This target is a YdhG-like domain-containing protein from Bacteroidota, and the sequence shown may be one domain of a longer chain. The binder is a nanobody, a single antibody domain that reaches its target mainly through three loops, CDR1, CDR2 and CDR3. Both chains are numbered sequentially from their first residue, so the binder's numbers do not follow an antibody scheme.

Target sequence: MPVKSFEEYLEKHLKWKGELQQLRTMLLSTELEETIKWGAPIYVLENKNVVGLGAFKNHYALWFFNGALLQQNTELLVNAQEEKTKALRQIRLTENEKPPISSLKKYVEEAILLQKAGKKIETKKNKPLTIPSELKEAFQNDIELQTAFNKFTKGKQREFTEHIANAKREETRISRLEKCIPMIKNGIGLNDKYRK

Starting nanobody: QVQLVESGGGLVQAGGSLRLSCAASGYTFDVIAYGWFRQAPGKEREGVAAMILFLRTTLYADSVKGRFTISRDKGKNTVYLQMDSLKPEDTATYYCAAQSVGADADEYDHWGQGTQVTVSS

Computed backbone of the complex, before any changes:
């Protein structure tokens, strides 16, 4: 049965119950919101991941999704995976030490401030949406098309625009546009075809 | 960018086994999770298995627990789905997907083209 709550997570990791509860109490004292993602407790600000908790056989950890950005609180941070990552960092804790809650809260508060400032490691998803000229012209001639397009999420909008723009030949871009128009007008995302 | 290429699909009799491979290339240092998804004709795409790298956790759909195993060869940067005790209900197009650390929560932002698995009775 998938983990749906912090309490269910604790039942799977009884070795670390006390330590995880102390970390949870500290995290809930901040403005972060608790959720479950990947079967683990994840703490978000405005639907963006900031901090996560995890437990392993011989350690437990606090993950920072933009941990590489921290500047004032860095001594405890290590790379979160065997492979170095650009942004993800962790603080690893073992049974031979009590969690240093006051220090850890400083890390969490710095991560919150960085999130509020809009600081993040750049990724493809932060790239502005570029409307291909063929689609822009279609919008100028068909306000219903533009209205329907604007109802999609930014991710689905990007799928349409990239599909059209990635064709080298103008004839192919126009052909792709013509196939996308009825999908857009009917509220059907480009990748929704896998649902049939 | 991350590029994912699936292989290993095919036709197999019920009760048989297949191993799917997903070769990952490009800038994979930001990947925090790999997943296998499937979509049968007329059905919504569903998650089958996931490997969450930073949590060292694997997750499985209830319908495949005990039959399917996700694994990874770090040296080859390849993710596998071992599928044992296959049933006709497992017939679908199988997709490999990856989630980057910068993606929106719970969103897989890189997808392969898919490989067909057909299980005959």
């Amino acid at each position: 049965m998938p983990v749906k709550s912090f309490e269910e997570y604790l039942e799977k990791h009884l070795k670390w119950k006390g330590e995880l509860q102390q970390l949870r109490t500290m995290l809930l004292s901040t403005e972060l919101e608790e959720t479950i993602k990947w079967g683990a407790p994840i703490y978000v600000l405005e639907n963006k991941n900031v901090v996560g908790l995890g437990a392993f056989k011989n350690h437990y950890a606090l993950w920072f999704f933009n941990g590489a950005l921290l500047q004032q609180n860095t001594e405890l941070l290590v790379n979160a995976q065997e492979e170095k990552t650009k942004a993800l960092r962790q603080i690893r804790l073992t049974e031979n030490e009590k969690p240093p809650i006051s220090s850890l809260k400083k890390y969490v508060e710095e991560a919150i401030l960085l999130q509020k400032a809009g600081k993040k490691i750049e990724t493809k998803k932060n790239k502005p949406l570029t409307i291909p000229s063929e689609l822009k012209e279609a919008f100028q001639n068909d306000i219903e098309l533009q209205t329907a397009f604007n109802k999609f999420t930014k991710g689905k909008q990007r799928e349409f625009t990239e599909h059209i723009a990635n064709a080298k030949r103008e004839e192919t871009r126009i052909s792709r546009l013509e196939k996308c128009i009825p999908m857009i007008k009917n509220g059907i995302g480009l990748n929704d075809k896998y649902r049939k | 960018q991350v590029q994912l290429v699936e292989s290993g699909g095919g036709l197999v009799q019920a009760g048989g086994s297949l191993r799917l491979s997903c070769a990952a290339s490009g800038y994979t240092f930001d990947v925090i999770a790999y997943g296998w998804f499937r979509q049968a004709p007329g059905k919504e795409r569903e998650g089958v298995a996931a490997m969450i790298l930073f949590l060292r956790t694997t997750l499985y759909a209830d319908s495949v627990k005990g039959r399917f195993t996700i694994s990874r060869d770090k040296g080859k940067n390849t993710v596998y789905l071992q599928m044992d005790s296959l049933k006709p209900e497992d017939t679908a197009t199988y997709y490999c997907a990856a989630q980057s650390v910068g993606a929106d929560a719970d969103e897989y932002d890189h997808w392969g083209q898919g490989t067909q698995v057909t299980v005959s009775s």

The site on the target combines a greasy aromatic patch, formed by Trp38, Trp63 and Phe65, with charged surroundings: Lys37 and Lys48 on one side, Glu82 and Glu83 on another. In the starting design, CDR2 covers the aromatic patch with Phe54 at its center, CDR3 faces the lysines, and framework residues Arg72 and Lys74 pair with the two glutamates. Nothing here is measured: the structures are modeled, and each shift in binding reflects how a structure prediction model rates that variant's interface.

## Step 1: F54L/V101I/A105L

The modeled complex suggests that F54L/V101I/A105L, versus the running best (here the starting design), greatly loosens binding to the target. The running best is unchanged. Before the change, Phe54 in CDR2 packs against the target's Trp38, Trp63, Phe65, Gln81 and Leu88, while in CDR3 Val101 touches Phe65 and Ala105 touches Lys37. The variant gives no reliable placement on the target, so its new contacts cannot be read. Losing the aromatic ring at 54 is a plausible contributor, but the three changes come together and cannot be separated.

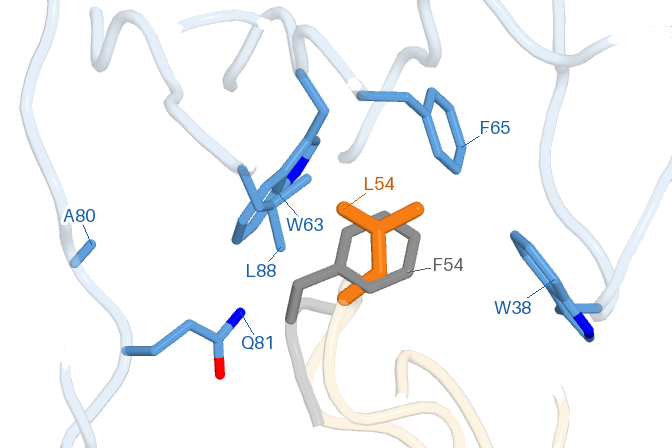
Close-up of F54L, with the old side chain in gray, the new one in orange and target residues in blue, including Trp38, Trp63, Phe65 and Leu88. Dashes in these pictures mark polar contacts in a single prediction; a bond that most other predictions lack is treated as absent in the text.

## Step 2: Y27I/G102N/D104N

Seemingly, the Y27I/G102N/D104N variant's predicted affinity for the target, compared with that of the running best, is higher. It becomes the new running best. Tyr27 in CDR1 only grazes the target's Lys86, and Ile27 makes no steady contact. In CDR3, Gly102 touches nothing, whereas Asn102 forms a hydrogen bond from its backbone to Lys48. Asp104 has a salt bridge with Lys48, which Asn104 replaces with a hydrogen bond. The whole pose shifts, and binder residue Asp30 gains a side-chain hydrogen bond to the backbone of Leu88, while Gln99 loses its contacts with Trp38. The new polar contacts may help, though the shift makes it hard to say which change matters.

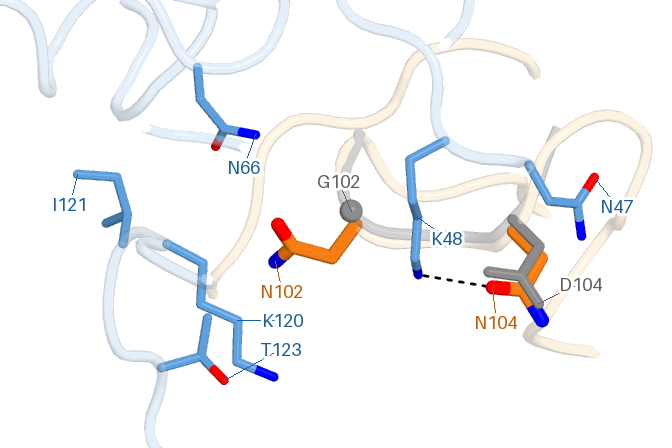
Close-up of G102N and D104N, with the old binder laid onto the new pose, near target residues Asn47, Lys48 and Asn66.

## Step 3: F29I/T57K/Q99E

Taken on its own, the F29I/T57K/Q99E variant may well bind the target more tightly than the running best, according to the prediction. It is carried forward. In CDR1, Phe29 grazes Lys86, while Ile29 packs on the target's Ile121 and Thr123. In CDR2, Thr57 has little contact, but the side chain of Lys57 hydrogen-bonds to the backbone of Trp38 and Gly39. In CDR3, Gln99 lies near Trp38, and Glu99 packs on it while adding a salt bridge with Lys37. A negative side chain facing a lysine is plausibly favorable, but all three positions gain contacts and the credit stays shared.

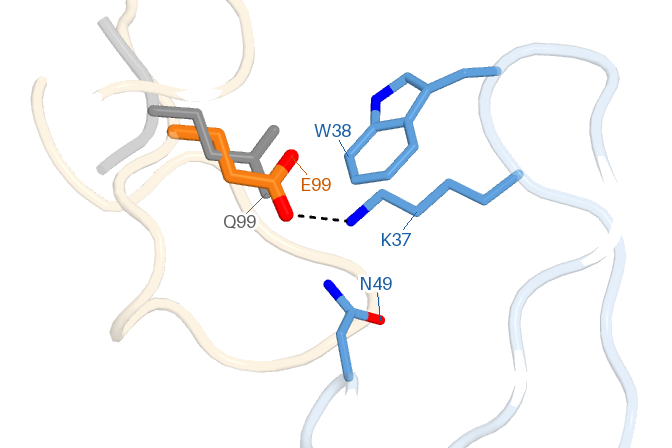
Close-up of Q99E, with target residues Lys37, Trp38 and Asn49.

## Step 4: L55F/K57R/N104W

The predicted binding outlook for L55F/K57R/N104W is likely negative against the running best, which stays in place. Leu55 in CDR2 packs on Trp63; Phe55 spreads over Trp38, Ala40, Leu53, Gly54 and Phe56 of the target instead. Arg57 keeps the hydrogen bond to the backbone of Gly39 but loses the one to Trp38. In CDR3, Trp104 packs on Asn47 and Lys48, giving up Asn104's hydrogen bond to Lys48. The backbone hydrogen bonds from Thr28 to Lys86 and from Phe54 to Gln81 also disappear. The lost polar contacts may outweigh the added packing.

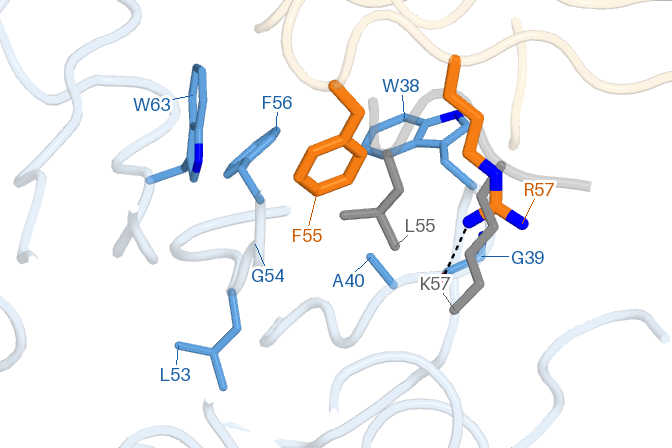
Close-up of L55F and K57R, with target residues Trp38, Gly39, Ala40, Phe56 and Trp63.

## Step 5: I29L/E99D/N102W

I29L/E99D/N102W likely makes the binder, relative to the running best, a looser binder in the model's estimate, so the running best stands. Ile29 in CDR1 packs on Ile121 and Thr123, whereas Leu29 only brushes Thr85 and Lys86. In CDR3, Asp99 keeps the salt bridge with Lys37 and the packing on Trp38, and even adds a hydrogen bond to Trp38. Trp102 trades the backbone hydrogen bond to Lys48 for a hydrogen bond to Asn66. Asp30 also loses its bond to the backbone of Leu88. The lost CDR1 contacts may be part of the cost, since the charge pairing at 99 survives.

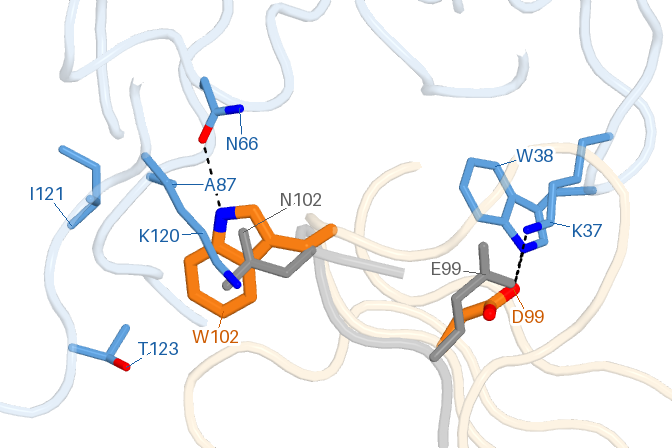
Close-up of E99D and N102W, with target residues Lys37, Trp38, Asn66 and Ile121.

## Step 6: L53E/F54L/L55Q

In simulations of the complex with the target, the L53E/F54L/L55Q variant is predicted to bind much less favorably than the running best, which is kept. All three positions sit in CDR2. Glu53, like Leu53, makes only slight contact with Gln81. Leu54 still packs on Trp38, Trp63, Phe65 and Leu88 but loses both the packing and the backbone hydrogen bond to Gln81. Gln55 keeps Trp63 and gains Ala40. The list of contacts changes little for so large a predicted loss; one inference is that leucine and glutamine are weaker partners for an aromatic patch than the phenylalanine and leucine they replace.

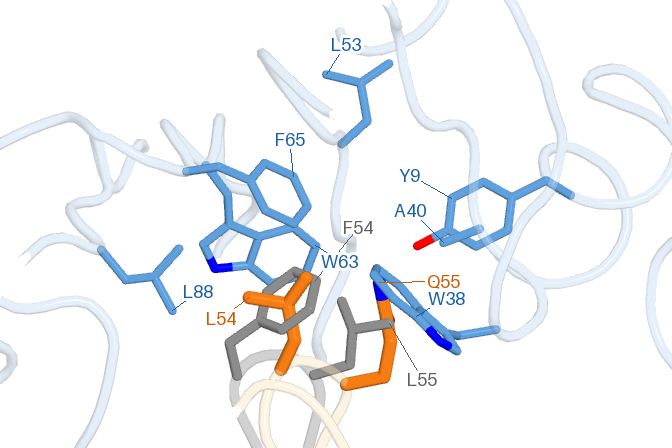
Close-up of F54L and L55Q, with target residues Trp38, Ala40, Trp63, Phe65 and Leu88.

## Step 7: I29S/E99M/N102G

The modeled complex suggests that I29S/E99M/N102G, versus the running best, loosens binding to the target. The running best does not change. Small, polar Ser29 gives up Ile29's packing on Ile121 and Thr123 and just reaches Lys86. Met99 still packs on Trp38 but, having no charge, cannot keep the salt bridge with Lys37. Gly102 retains the backbone hydrogen bond to Lys48, as that bond does not need the asparagine side chain. The losses at 29 and 99 are the likelier explanation, though they are not tested apart.

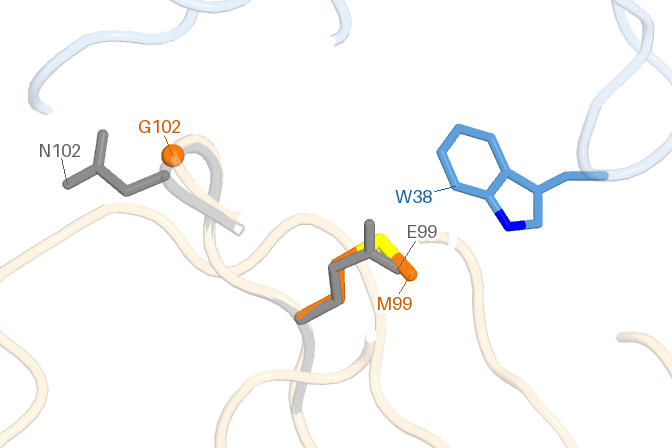
Close-up of E99M and N102G, with the old binder laid onto the new pose, near target residue Trp38.

## Step 8: V31F/I32Y/L55M

Seemingly, the V31F/I32Y/L55M variant's predicted affinity for the target, compared with that of the running best, is far lower, and the running best remains. In CDR1, Val31 makes a backbone hydrogen bond to Gln81, which is lost with Phe31. Tyr32 keeps Ile32's packing on Trp38 and Phe65 and adds Leu88. In CDR2, Met55 holds Trp63 and gains Ala40. Elsewhere, Phe54 loses its backbone hydrogen bond to Gln81, and Val101 its contact with Phe65. The larger side chains in CDR1 may disturb a close fit, given that neighboring contacts are lost.

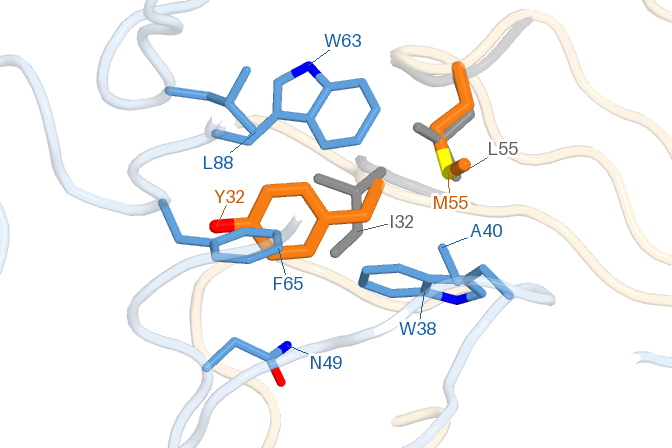
Close-up of I32Y and L55M, with the old binder laid onto the new pose, near target residues Trp38, Ala40, Trp63, Phe65 and Leu88.

## Step 9: I52F/F54L/K57D

Taken on its own, the I52F/F54L/K57D variant may well bind the target much less tightly than the running best, by the same prediction. It is not carried forward. All three changes lie in CDR2. Phe52 still packs on Trp38, as Ile52 does. Leu54 keeps Trp63, Gln81 and Leu88 but loses Trp38, Phe65 and the backbone hydrogen bond to Gln81. Asp57 no longer bonds to the backbone of Trp38 and Gly39. The smaller, non-aromatic side chain at 54 probably covers the patch less well, with the lost bonds at 57 as a possible second cost.

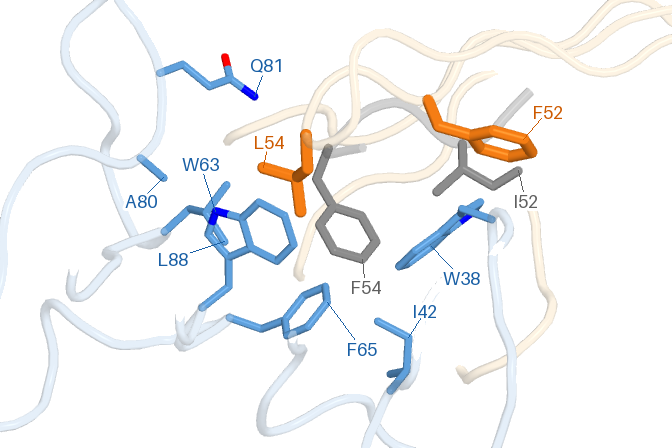
Close-up of I52F and F54L, with target residues Trp38, Trp63, Phe65, Gln81 and Leu88.

## Step 10: I29Q/K57Y/A105D

The predicted binding outlook for I29Q/K57Y/A105D is likely strongly negative, and the running best holds. Gln29 loses the packing on Ile121 and Thr123. Tyr57 only skims Met1 and Trp38, without Lys57's hydrogen bonds. In CDR3, Ala105 bonds through its backbone to Lys37 and to the backbone of Asn47, and packs on Asn47 and Lys48; Asp105 retains little more than a light touch on Asn47. The Glu99 salt bridge with Lys37 and Asn102's bond to Lys48 go too. With contacts lost in all three loops, no single change can be blamed.

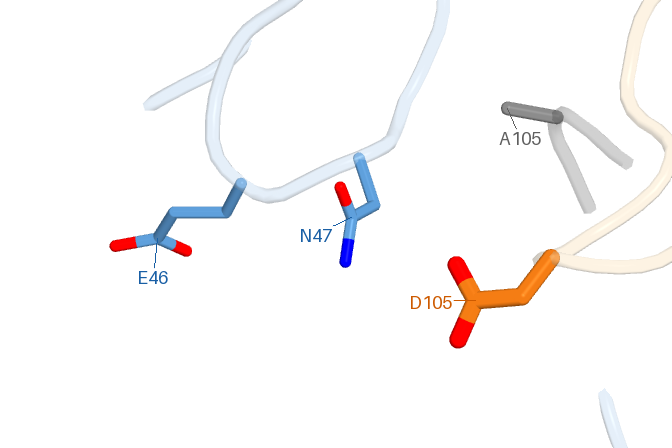
Close-up of A105D, with the old binder laid onto the new pose, near target residues Glu46 and Asn47.

## Step 11: I29D/N102V/A103S

I29D/N102V/A103S likely makes the binder, relative to the running best, a looser binder in this computed comparison; the running best is retained. Asp29 barely meets Thr123 and loses the packing on Ile121. Val102 keeps the backbone hydrogen bond to Lys48, and Ser103, like Ala103, makes only slight contact with that lysine. The clearest contact loss is at 29, where a charged side chain is presumably a poor match for the greasy Ile121.

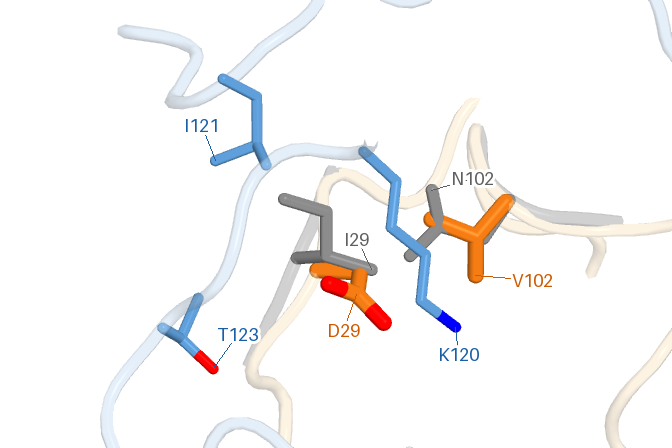
Close-up of I29D and N102V, with the old binder laid onto the new pose, near target residues Lys120, Ile121 and Thr123.

## Step 12: I29Q/E99D/D106S

In simulations of the complex with the target, the I29Q/E99D/D106S variant is predicted to bind less favorably than the running best, which stays as it is. Gln29 again drops Ile121 and Thr123. Asp99 preserves the salt bridge with Lys37 and the packing on Trp38, with an added hydrogen bond to Trp38. Ser106, late in CDR3, gains a hydrogen bond to Asn47, where Asp106 has only light contact. Asn104, however, loses its hydrogen bond to Lys48. The polar gains evidently do not compensate; the missing greasy contact at 29 may be one reason.

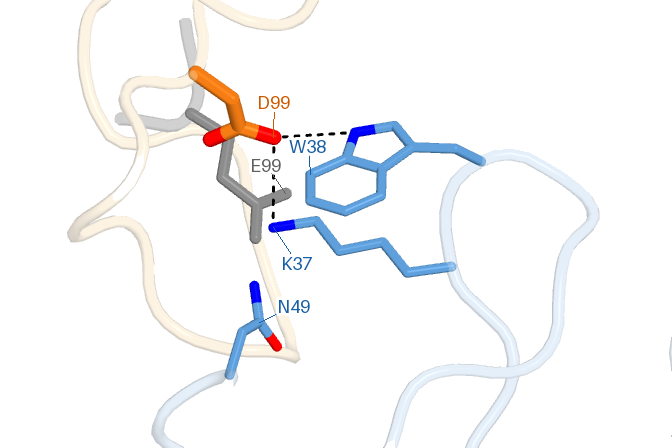
Close-up of E99D, with target residues Lys37, Trp38 and Asn49.

## Step 13: I27Y/R56E/N104D

The modeled complex suggests that I27Y/R56E/N104D, versus the running best, loosens binding to the target, so the running best is unchanged. This combination restores the starting residues at 27 and 104. Tyr27 gains a backbone hydrogen bond to Lys86, Asp104 regains its salt bridge with Lys48, and Glu56 in CDR2 still packs on Phe56 of the target. The pose shifts, and Phe54 loses its backbone hydrogen bond to Gln81. On paper the exchange looks even or better, so the contacts do not really explain the predicted drop.

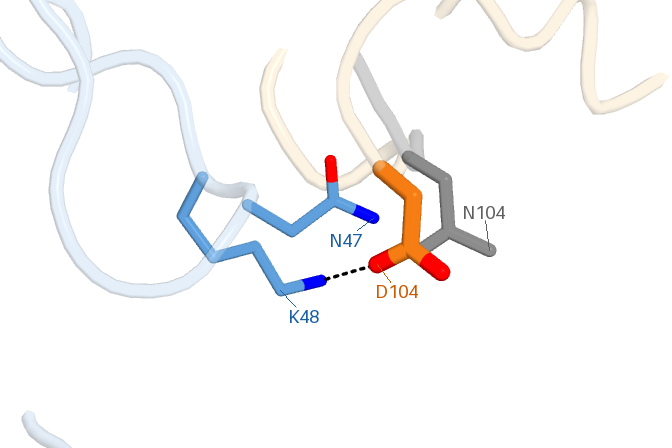
Close-up of N104D, with the old binder laid onto the new pose, near target residues Asn47 and Lys48.

## Step 14: L53Y/A103D/E107W

Seemingly, the L53Y/A103D/E107W variant's predicted affinity for the target, compared with that of the running best, is far lower. The running best stays. Tyr53 moves from a slight touch on Gln81 to an equally slight one on Glu82 and Glu83. Asp103 loses Ala103's faint contact with Lys48. Trp107, at the end of CDR3, packs on Lys37, which Glu107 only grazes. Meanwhile Glu99 loses its salt bridge with Lys37, and Asn102 and Asn104 lose their hydrogen bonds to Lys48. The bulky tryptophan may disturb CDR3's polar contacts with the lysines, although A103D could contribute as well.

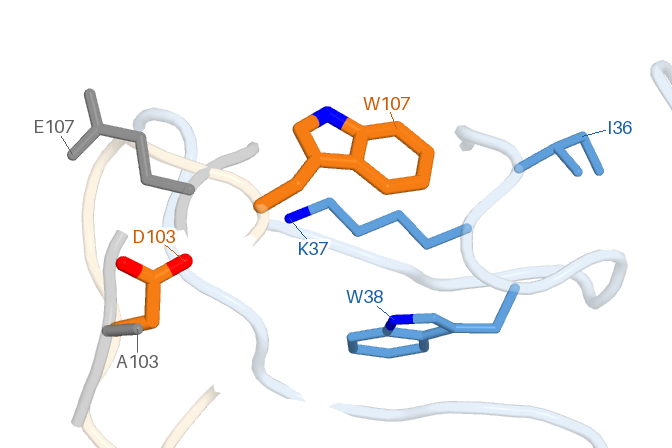
Close-up of A103D and E107W, with target residues Ile36, Lys37 and Trp38.

## Step 15: V31L/E99W/A105F

Taken on its own, the V31L/E99W/A105F variant may well bind the target much less tightly than the running best, as predicted. It is not carried forward. Leu31 loses the backbone hydrogen bond to Gln81. Trp99 packs on both Lys37 and Trp38 but has no charge to pair with the lysine. Phe105 keeps the backbone bonds to Lys37 and Asn47 and adds packing on Lys37 and Val44, while contact with Lys48 goes. Extra aromatic surface does not make up for what is lost, and the missing charge pair at 99 is a reasonable suspect.

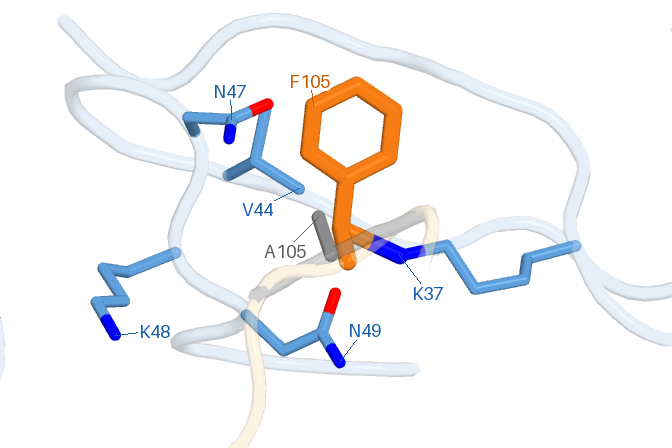
Close-up of A105F, with target residues Lys37, Val44, Asn47 and Lys48.

## The final design and what the target wants

The overall best is the design from step 3, which carries Y27I, F29I, T57K, Q99E, G102N and D104N. It is predicted to bind far better than the starting nanobody, with a confidently modeled interface.

Final nanobody: QVQLVESGGGLVQAGGSLRLSCAASGITIDVIAYGWFRQAPGKEREGVAAMILFLRKTLYADSVKGRFTISRDKGKNTVYLQMDSLKPEDTATYYCAAESVNANADEYDHWGQGTQVTVSS

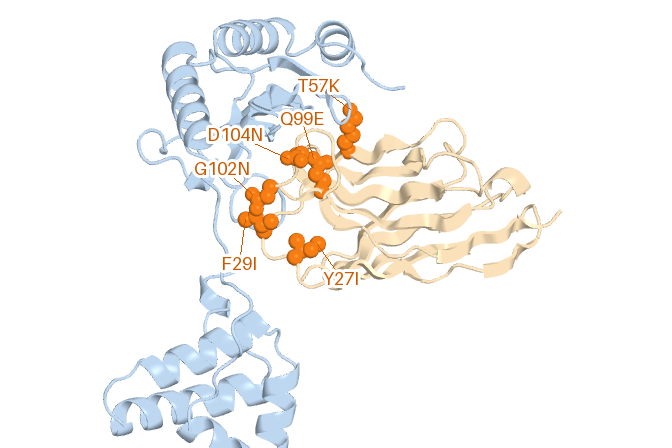
The whole final complex, with the target in pale blue, the binder in pale orange and the side chains that differ from the start as orange spheres.

The predictions favor a greasy, aromatic center ringed by matched polar contacts. At 54, keep phenylalanine over Trp38, Trp63 and Phe65: every combination with leucine there fares far worse, though always with other changes alongside. At 55, leucine is the safest choice, since phenylalanine, glutamine and methionine all come with predicted losses despite keeping or adding contacts.

At 29, isoleucine suits Ile121 and Thr123; leucine, serine, glutamine and aspartate all lose that packing. At 99, an acid that pairs with Lys37 and rests on Trp38 looks best. Glutamate is the favored one, while aspartate keeps the pairing but appears only in weaker combinations. At 57, lysine bonds to the backbone of Trp38 and Gly39, and arginine, aspartate and tyrosine each keep less of this.

Near Lys48, asparagine at 102 and 104 belongs to the best design, but the reason is less certain: glycine and valine at 102 keep the same backbone bond, and aspartate at 104 restores a salt bridge without a predicted gain. At 105, small alanine is favored over leucine, aspartate and phenylalanine. Avoid bulk in the tight parts of CDR1 and CDR3, and do not count contacts alone, as several variants gain them and are still predicted to bind less well. Because every step changes three positions at once, these are preferences to test one at a time, not settled rules.